Fitting a minibinder to a dehydratase surface

How does a small protein hold on to a surface where greasy and charged side chains lie side by side? It has to cover methionine, leucine and proline while giving glutamate, glutamine and lysine some compensation for the water they lose. That is the problem at this site on 4a-hydroxytetrahydrobiopterin dehydratase from Chlorarachniophyceae. Structures and binding effects here are a prediction model's presumably sensible guesses, and nothing is measured.

The target sequence: MDSLKEKKCAACEGLVDALPMEEIQKFVPRVPEWELYEEEKVPKIRRRYRVKNFVEGVKFFNDICEIAESENHHPDLHLEGYQHVTVCIYTHSVRGLTENDFILAAKIDGLQPKLSKYHKSKQAQQTTK

The starting binder, 65 residues long: ERRFRPTFSFRATEAELERTIAATYAGGAEAGFDRVEVEVRRLDARPGPDGRVRYRQRNTYYRPQ

Folding the sequences together gives this model.
Amino acid sequence: MDSLKEKKCAACEGLVDALPMEEIQKFVPRVPEWELYEEEKVPKIRRRYRVKNFVEGVKFFNDICEIAESENHHPDLHLEGYQHVTVCIYTHSVRGLTENDFILAAKIDGLQPKLSKYHKSKQAQQTTK
Amino acid sequence: ERRFRPTFSFRATEAELERTIAATYAGGAEAGFDRVEVEVRRLDARPGPDGRVRYRQRNTYYRPQ
Repeated sequence: MDSLKEKKCAACEGLVDALPMEEIQKFVPRVPEWELYEEEKVPKIRRRYRVKNFVEGVKFFNDICEIAESENHHPDLHLEGYQHVTVCIYTHSVRGLTENDFILAAKIDGLQPKLSKYHKSKQAQQTTK
Repeated sequence: ERRFRPTFSFRATEAELERTIAATYAGGAEAGFDRVEVEVRRLDARPGPDGRVRYRQRNTYYRPQ
């Protein structure tokens, strides 16, 4: 897990293919807060946050922006209902996932946005009552 | 008890499914989980023209104590 966060995103354009599902499965447990999902047959990952308030959401986006610019790899950022943040990552040029997506996810996991006391991590939410 | 239990869907041949399941176990071990359980459910009655079927897979990763 820590080694993924320390990697540098590589240029993807024309030089890499989307990871097959078997390779994706090697990354999924390394970023356990991130959900693997499919949208219009494109595999993607996302993480949801309930930030303390709107200002903290915007600050979080600025922190993400610094990482994305440094890695030259950019997520989709959503802030809705003033405190509900969703960060979505995939590699557009291959219409799927690459190692860069997981590298970016791991780096974003190193950020500590101020969260609502009602926020629940994905790991905590996976347990049924 | 608390566990990491992602669920996802994908299209695969039987061979691709077998490799995906094997990679799931290997990925859990490499990431340091004690044990992984894999549940797979077939979602299509028959393969599409490319020989692939939709599956829903749920992995359950158990953390070490």

The binder sets a helix and several strands against the target's helical stretch from M21 to R30 and its surroundings. Every edit is in the binder, and each design is compared with the template, the best design so far.

We begin with two helix edits, R to A at position 19 and G to A at position 28. R19 packs and forms a salt bridge with the target's E22, while G28 grazes the target's P29. The design is predicted to bind far more weakly, and has no reliable pose. Alanine cannot keep the salt bridge, though the added methyl at 28 could also matter.

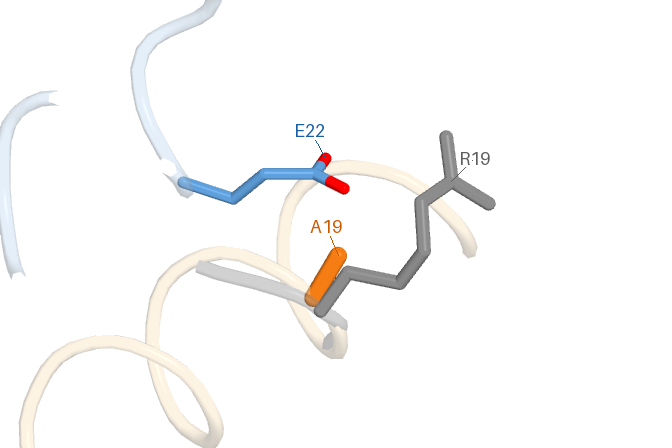
R to A at position 19, overlaid on the template's pose near E22, with the old side chain gray, the new one orange and target residues blue. Each close-up shows one of several predicted models, with close polar atoms joined by dashes; the text goes by what most predictions agree on, which may be fewer bonds.

Now take R to S at position 5, in the first strand, where arginine only brushes the target's Q126. This edit is predicted to diminish binding, and the binder's placement becomes uncertain. So faint a contact does little to explain the loss.

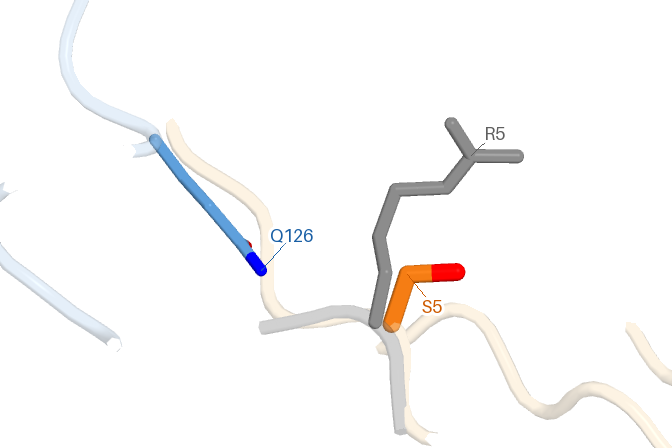
R to S at position 5, with the target's Q126.

Next come F to I at position 8 and R to N at position 19. From the first strand, F8 rests on the target's M21, Q25 and L36, while R19 pairs with its E22. The design comes out far behind in the prediction, without a dependable pose. Losing either the broad ring or the charge pair could be responsible.

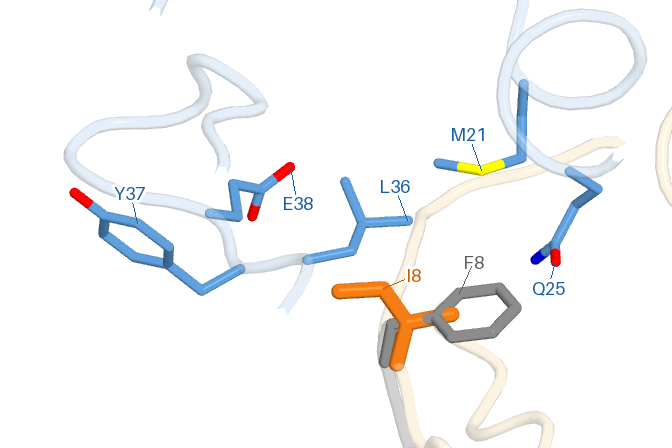
F to I at position 8, with the target's M21, Q25, L36, Y37 and E38.

Consider F to L at position 8 with A to S at position 23. F8 spans the same patch, and A23, in the helix, lies against the target's E22 and K26. The pair is predicted to destabilize the complex. S23 keeps that packing and hydrogen-bonds to the E22 backbone, and binder T20 gains contact with the target's Q25, but L8 reaches only L36. The reduced coverage may outweigh those gains, although neither edit is tested alone.

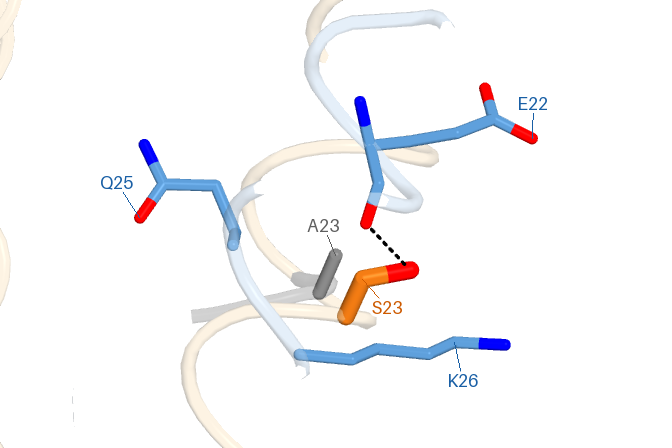
A to S at position 23, with the target's E22, Q25 and K26.

In the helix, we try T to I at position 20, where threonine nestles against the target's M21 and E22. The edit is predicted to diminish binding sharply, and no trustworthy pose emerges. Perhaps isoleucine is too bulky, or too greasy beside a glutamate.

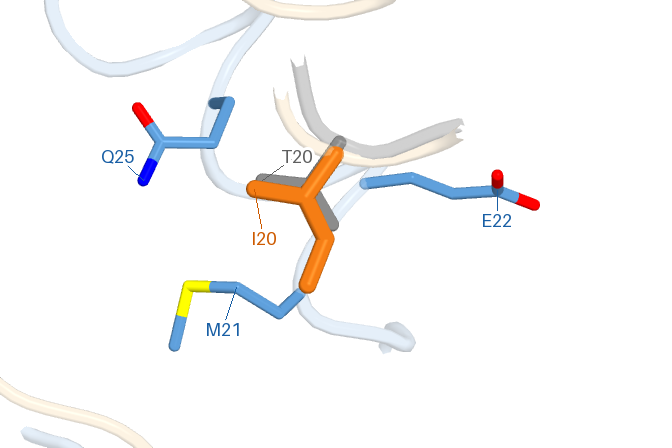
T to I at position 20, with the target's M21, E22 and Q25.

Another design combines A to L at position 31 with Y to L at position 61. A31, in the helix, meets the target's P29 and R30, and Y61, in the third strand, also covers P29. Binding is predicted to be much weaker, with the pose unresolved. Aromatic rings sit well on proline, so removing one may be costly, as may crowding at 31.

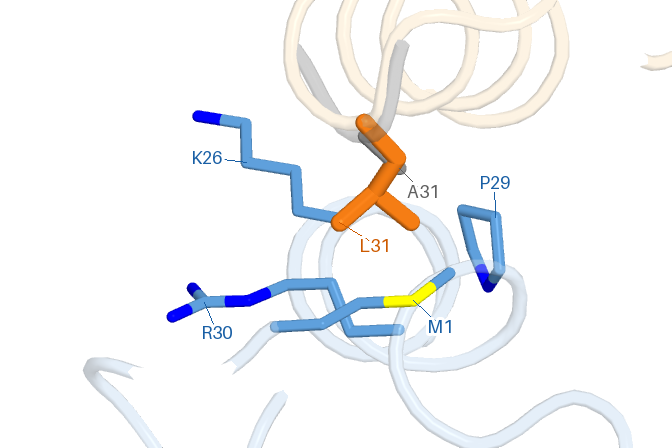
A to L at position 31, overlaid on the template's pose near the target's K26, P29 and R30.

Now we pair R to Q at position 2 with G to Y at position 28. R2, in the first strand, skims the target's A124 and T127, and G28 skims its P29. In the prediction this falls far behind, with no convincing pose. The helix may lack room for a ring here, but the lost charge remains a possible cause.

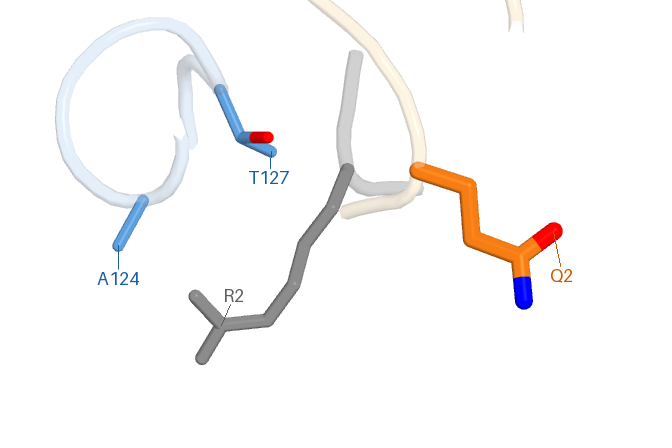
R to Q at position 2, overlaid on the template's pose near the target's A124 and T127.

What about G to K at position 27? This helix glycine lightly touches the target's Q25, K26 and P29. The edit is predicted to destabilize the complex severely, leaving the binder's position uncertain. Glycine probably lets the helices approach closely, whereas lysine adds bulk and a positive charge near the target's K26 and R30.

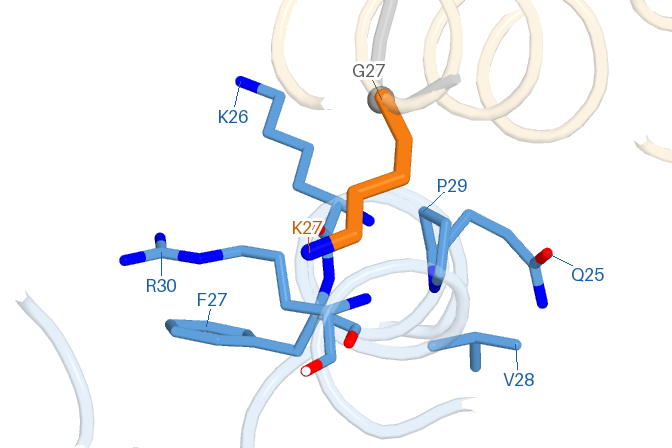
G to K at position 27, overlaid on the template's pose beside target residues Q25 through R30.

Next are T to W at position 7 and A to W at position 31. T7, in the first strand, has no lasting target contact, while A31 sits against the target's P29 and R30. The design is predicted to bind much more weakly and finds no reliable pose. Crowding at 31 is again plausible, though the other tryptophan may contribute.

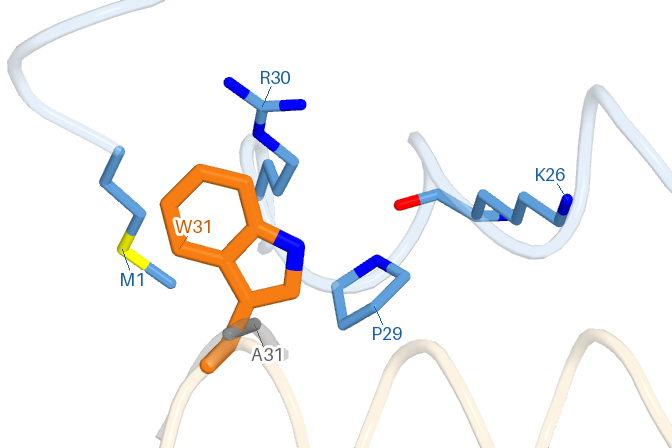
A to W at position 31, overlaid on the template's pose near the target's K26, P29 and R30.

Back in the first strand, take R to E at position 3, where arginine brushes the target's Q123 and Q126. This comes out ahead in the prediction and becomes the template. E3 makes no persistent target contact, and binder T24 loses its hydrogen bond to the target's Q25, so contacts do not explain the gain. Less positive charge near the target's lysine-rich tail might help.

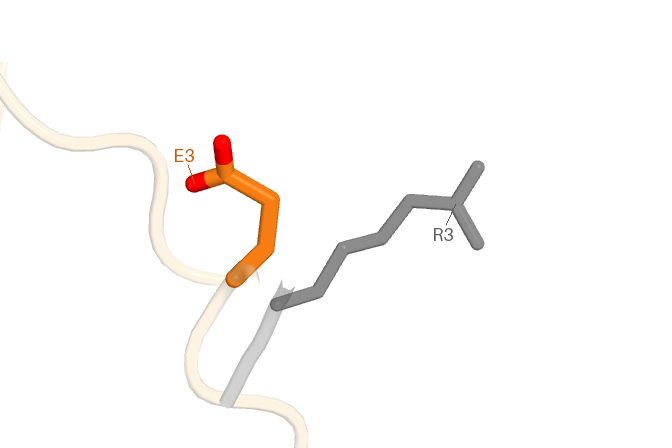
R to E at position 3, with no target residue close enough to draw.

With E3 carried forward, we try F to Y at position 33, a loop residue resting on the target's P29. Predicted binding is essentially unchanged, so the template stays. Tyrosine keeps the packing and hydrogen-bonds to the P29 backbone, a bond that may only repay the cost of taking its hydroxyl out of water.

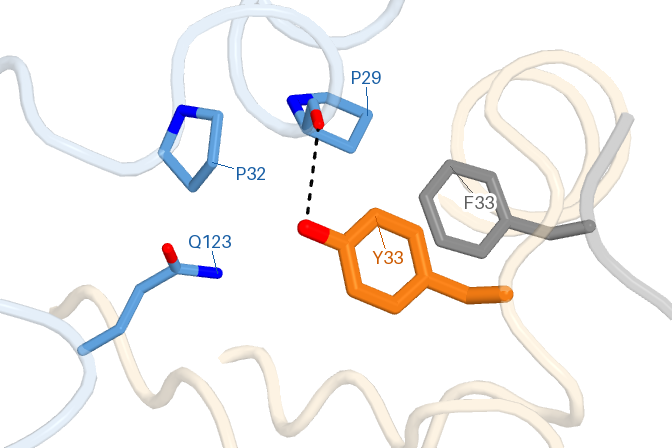
F to Y at position 33, with the target's P29, P32 and Q123.

Now combine P to N at position 6 with T to I at position 24. P6, in the first strand, grazes the target's V28, and T24, in the helix, now only grazes its Q25. The combination is predicted to diminish binding greatly, and the pose is uncertain. These light contacts cannot tell us which edit is responsible.

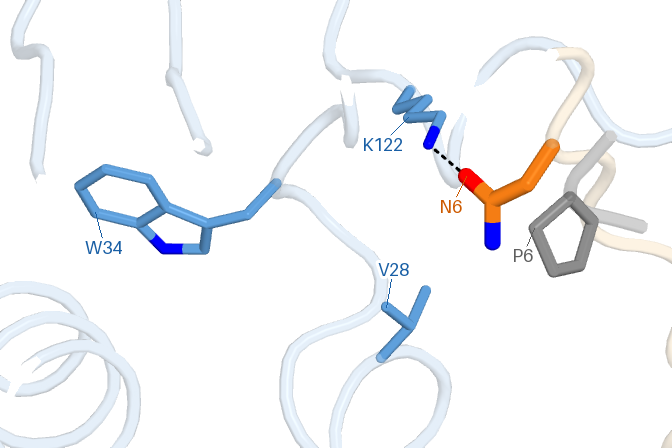
P to N at position 6, with the target's V28, W34 and K122.

Consider A to N at position 31 and N to Q at position 59. In this template A31 leans on the target's P29, and N59, in the third strand, hydrogen-bonds to its Q25. The design lands far behind in the prediction, with no dependable pose. Asparagine may fit poorly against proline, or the longer glutamine may misplace the hydrogen-bonding amide.

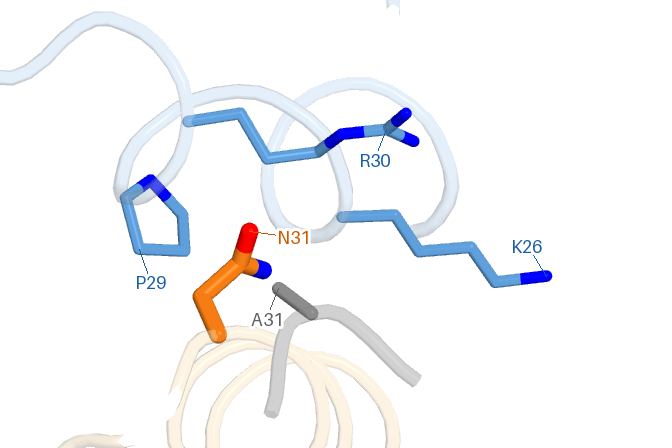
A to N at position 31, with the target's K26, P29 and R30.

Next, P to N at position 6 comes with S to E at position 9, both in the first strand. P6 skims the target's V28, and S9 has no consistent partner. This design is predicted to bind far more tightly and becomes the template. N6 hydrogen-bonds to the target's K122, E9 brushes its E38, and binder F33 now also covers the target's P32. Replacing proline may free the strand to meet K122, but the two edits share the credit.

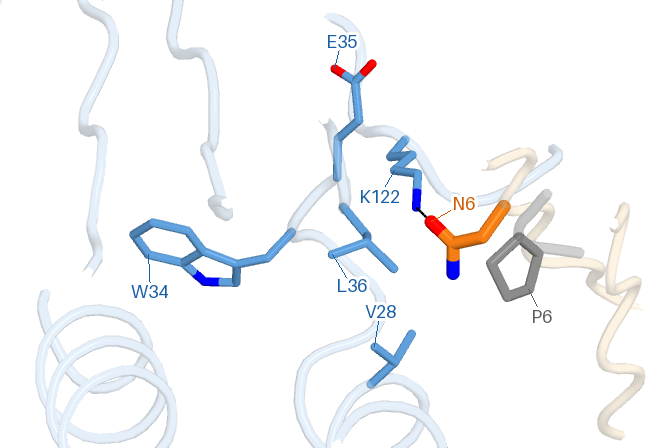
P to N at position 6, with the target's V28, W34, E35, L36 and K122.

On this template, carrying E3, N6 and E9, we try T to I at position 24 and F to Y at position 33. T24 lightly touches the target's Q25, and F33 covers its P29 and P32. The pair is predicted to destabilize the complex markedly. I24 packs against Q25, while Y33 keeps P29 and bonds to its backbone but leaves P32. Binder F4 gains the target's P29, and binder A31 loses its R30. Tyrosine alone was neutral earlier, so isoleucine is the likelier cause, though the template has since changed.

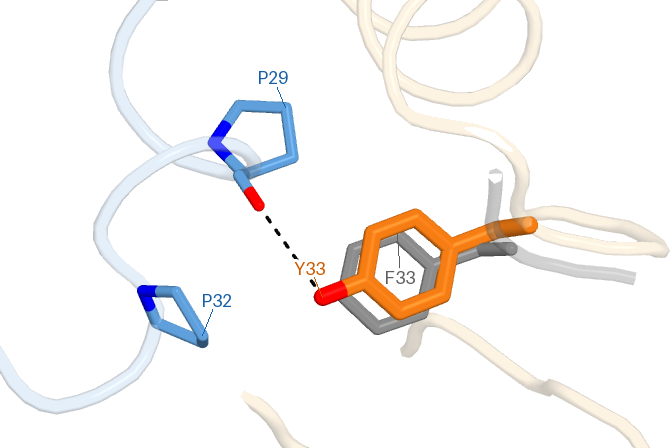
F to Y at position 33, with the target's P29 and P32.

Now T to I at position 24 joins G to A at position 27. Both old residues brush the target's Q25, and G27 also skims its K26 and P29. Predicted binding is far weaker, with no reliable pose. Every design containing I24 has fallen far behind, as have both replacements of G27, suggesting that this helix face has little spare room.

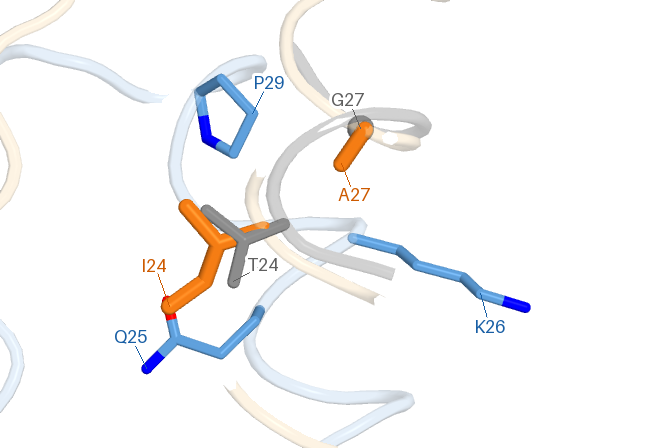
G to A at position 27 and T to I at position 24, with the target's Q25, K26 and P29.

Take R to K at position 5, where the binder's backbone now hydrogen-bonds to the target's K122. The design comes out level in the prediction, and the template stays. Lysine keeps that bond, although binder N6 loses its own to K122. Given the earlier loss with serine, a long, positive side chain may be what suits this position.

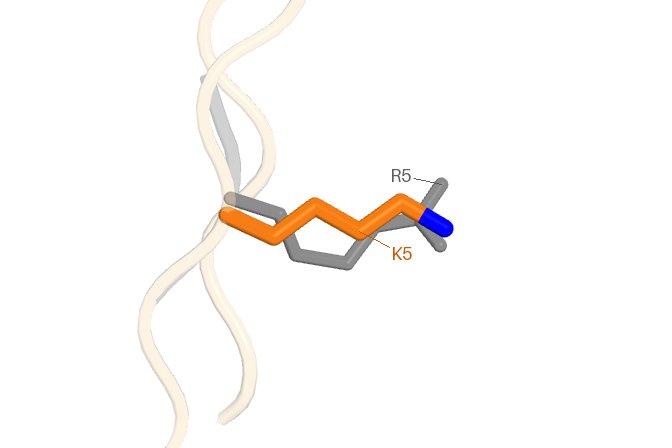
R to K at position 5, with no target residue close enough to draw.

The best design overall carries R to E at position 3, P to N at position 6 and S to E at position 9. It is predicted to bind far more tightly than the starting binder, with a confidently modelled interface.

Its sequence: EREFRNTFEFRATEAELERTIAATYAGGAEAGFDRVEVEVRRLDARPGPDGRVRYRQRNTYYRPQ

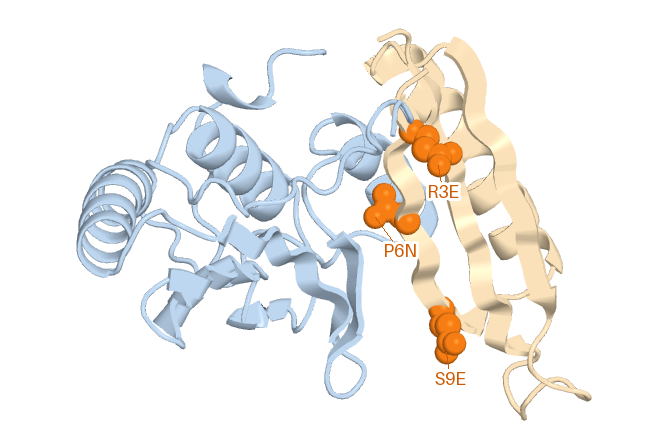
The final complex, with the target pale blue, the binder pale orange and side chains that differ from the start as orange spheres.

So what does this target want? The predictions favor aromatic rings over its greasy patches: binder F8 across the target's M21, Q25 and L36, F10 on M21, and F4, F33 and Y61 over the prolines P29 and P32. Around these they favor well-placed polar partners, with binder R19 against the target's E22, N59 against Q25, and the backbone of residue 5 and N6 against K122. Along the first strand, they favor glutamate at 3, arginine or lysine at 5, and N6 together with E9.

On the binder's helix, the predictions favor keeping things small: threonine at 20 and 24, alanine at 23 and 31, and glycine at 27 and 28. They argue against adding bulk there, shrinking the rings at 8 or 61, or giving up the charge at 19. Most of those warnings rest on paired edits, and the clearest single-edit cases are isoleucine at 20 and lysine at 27.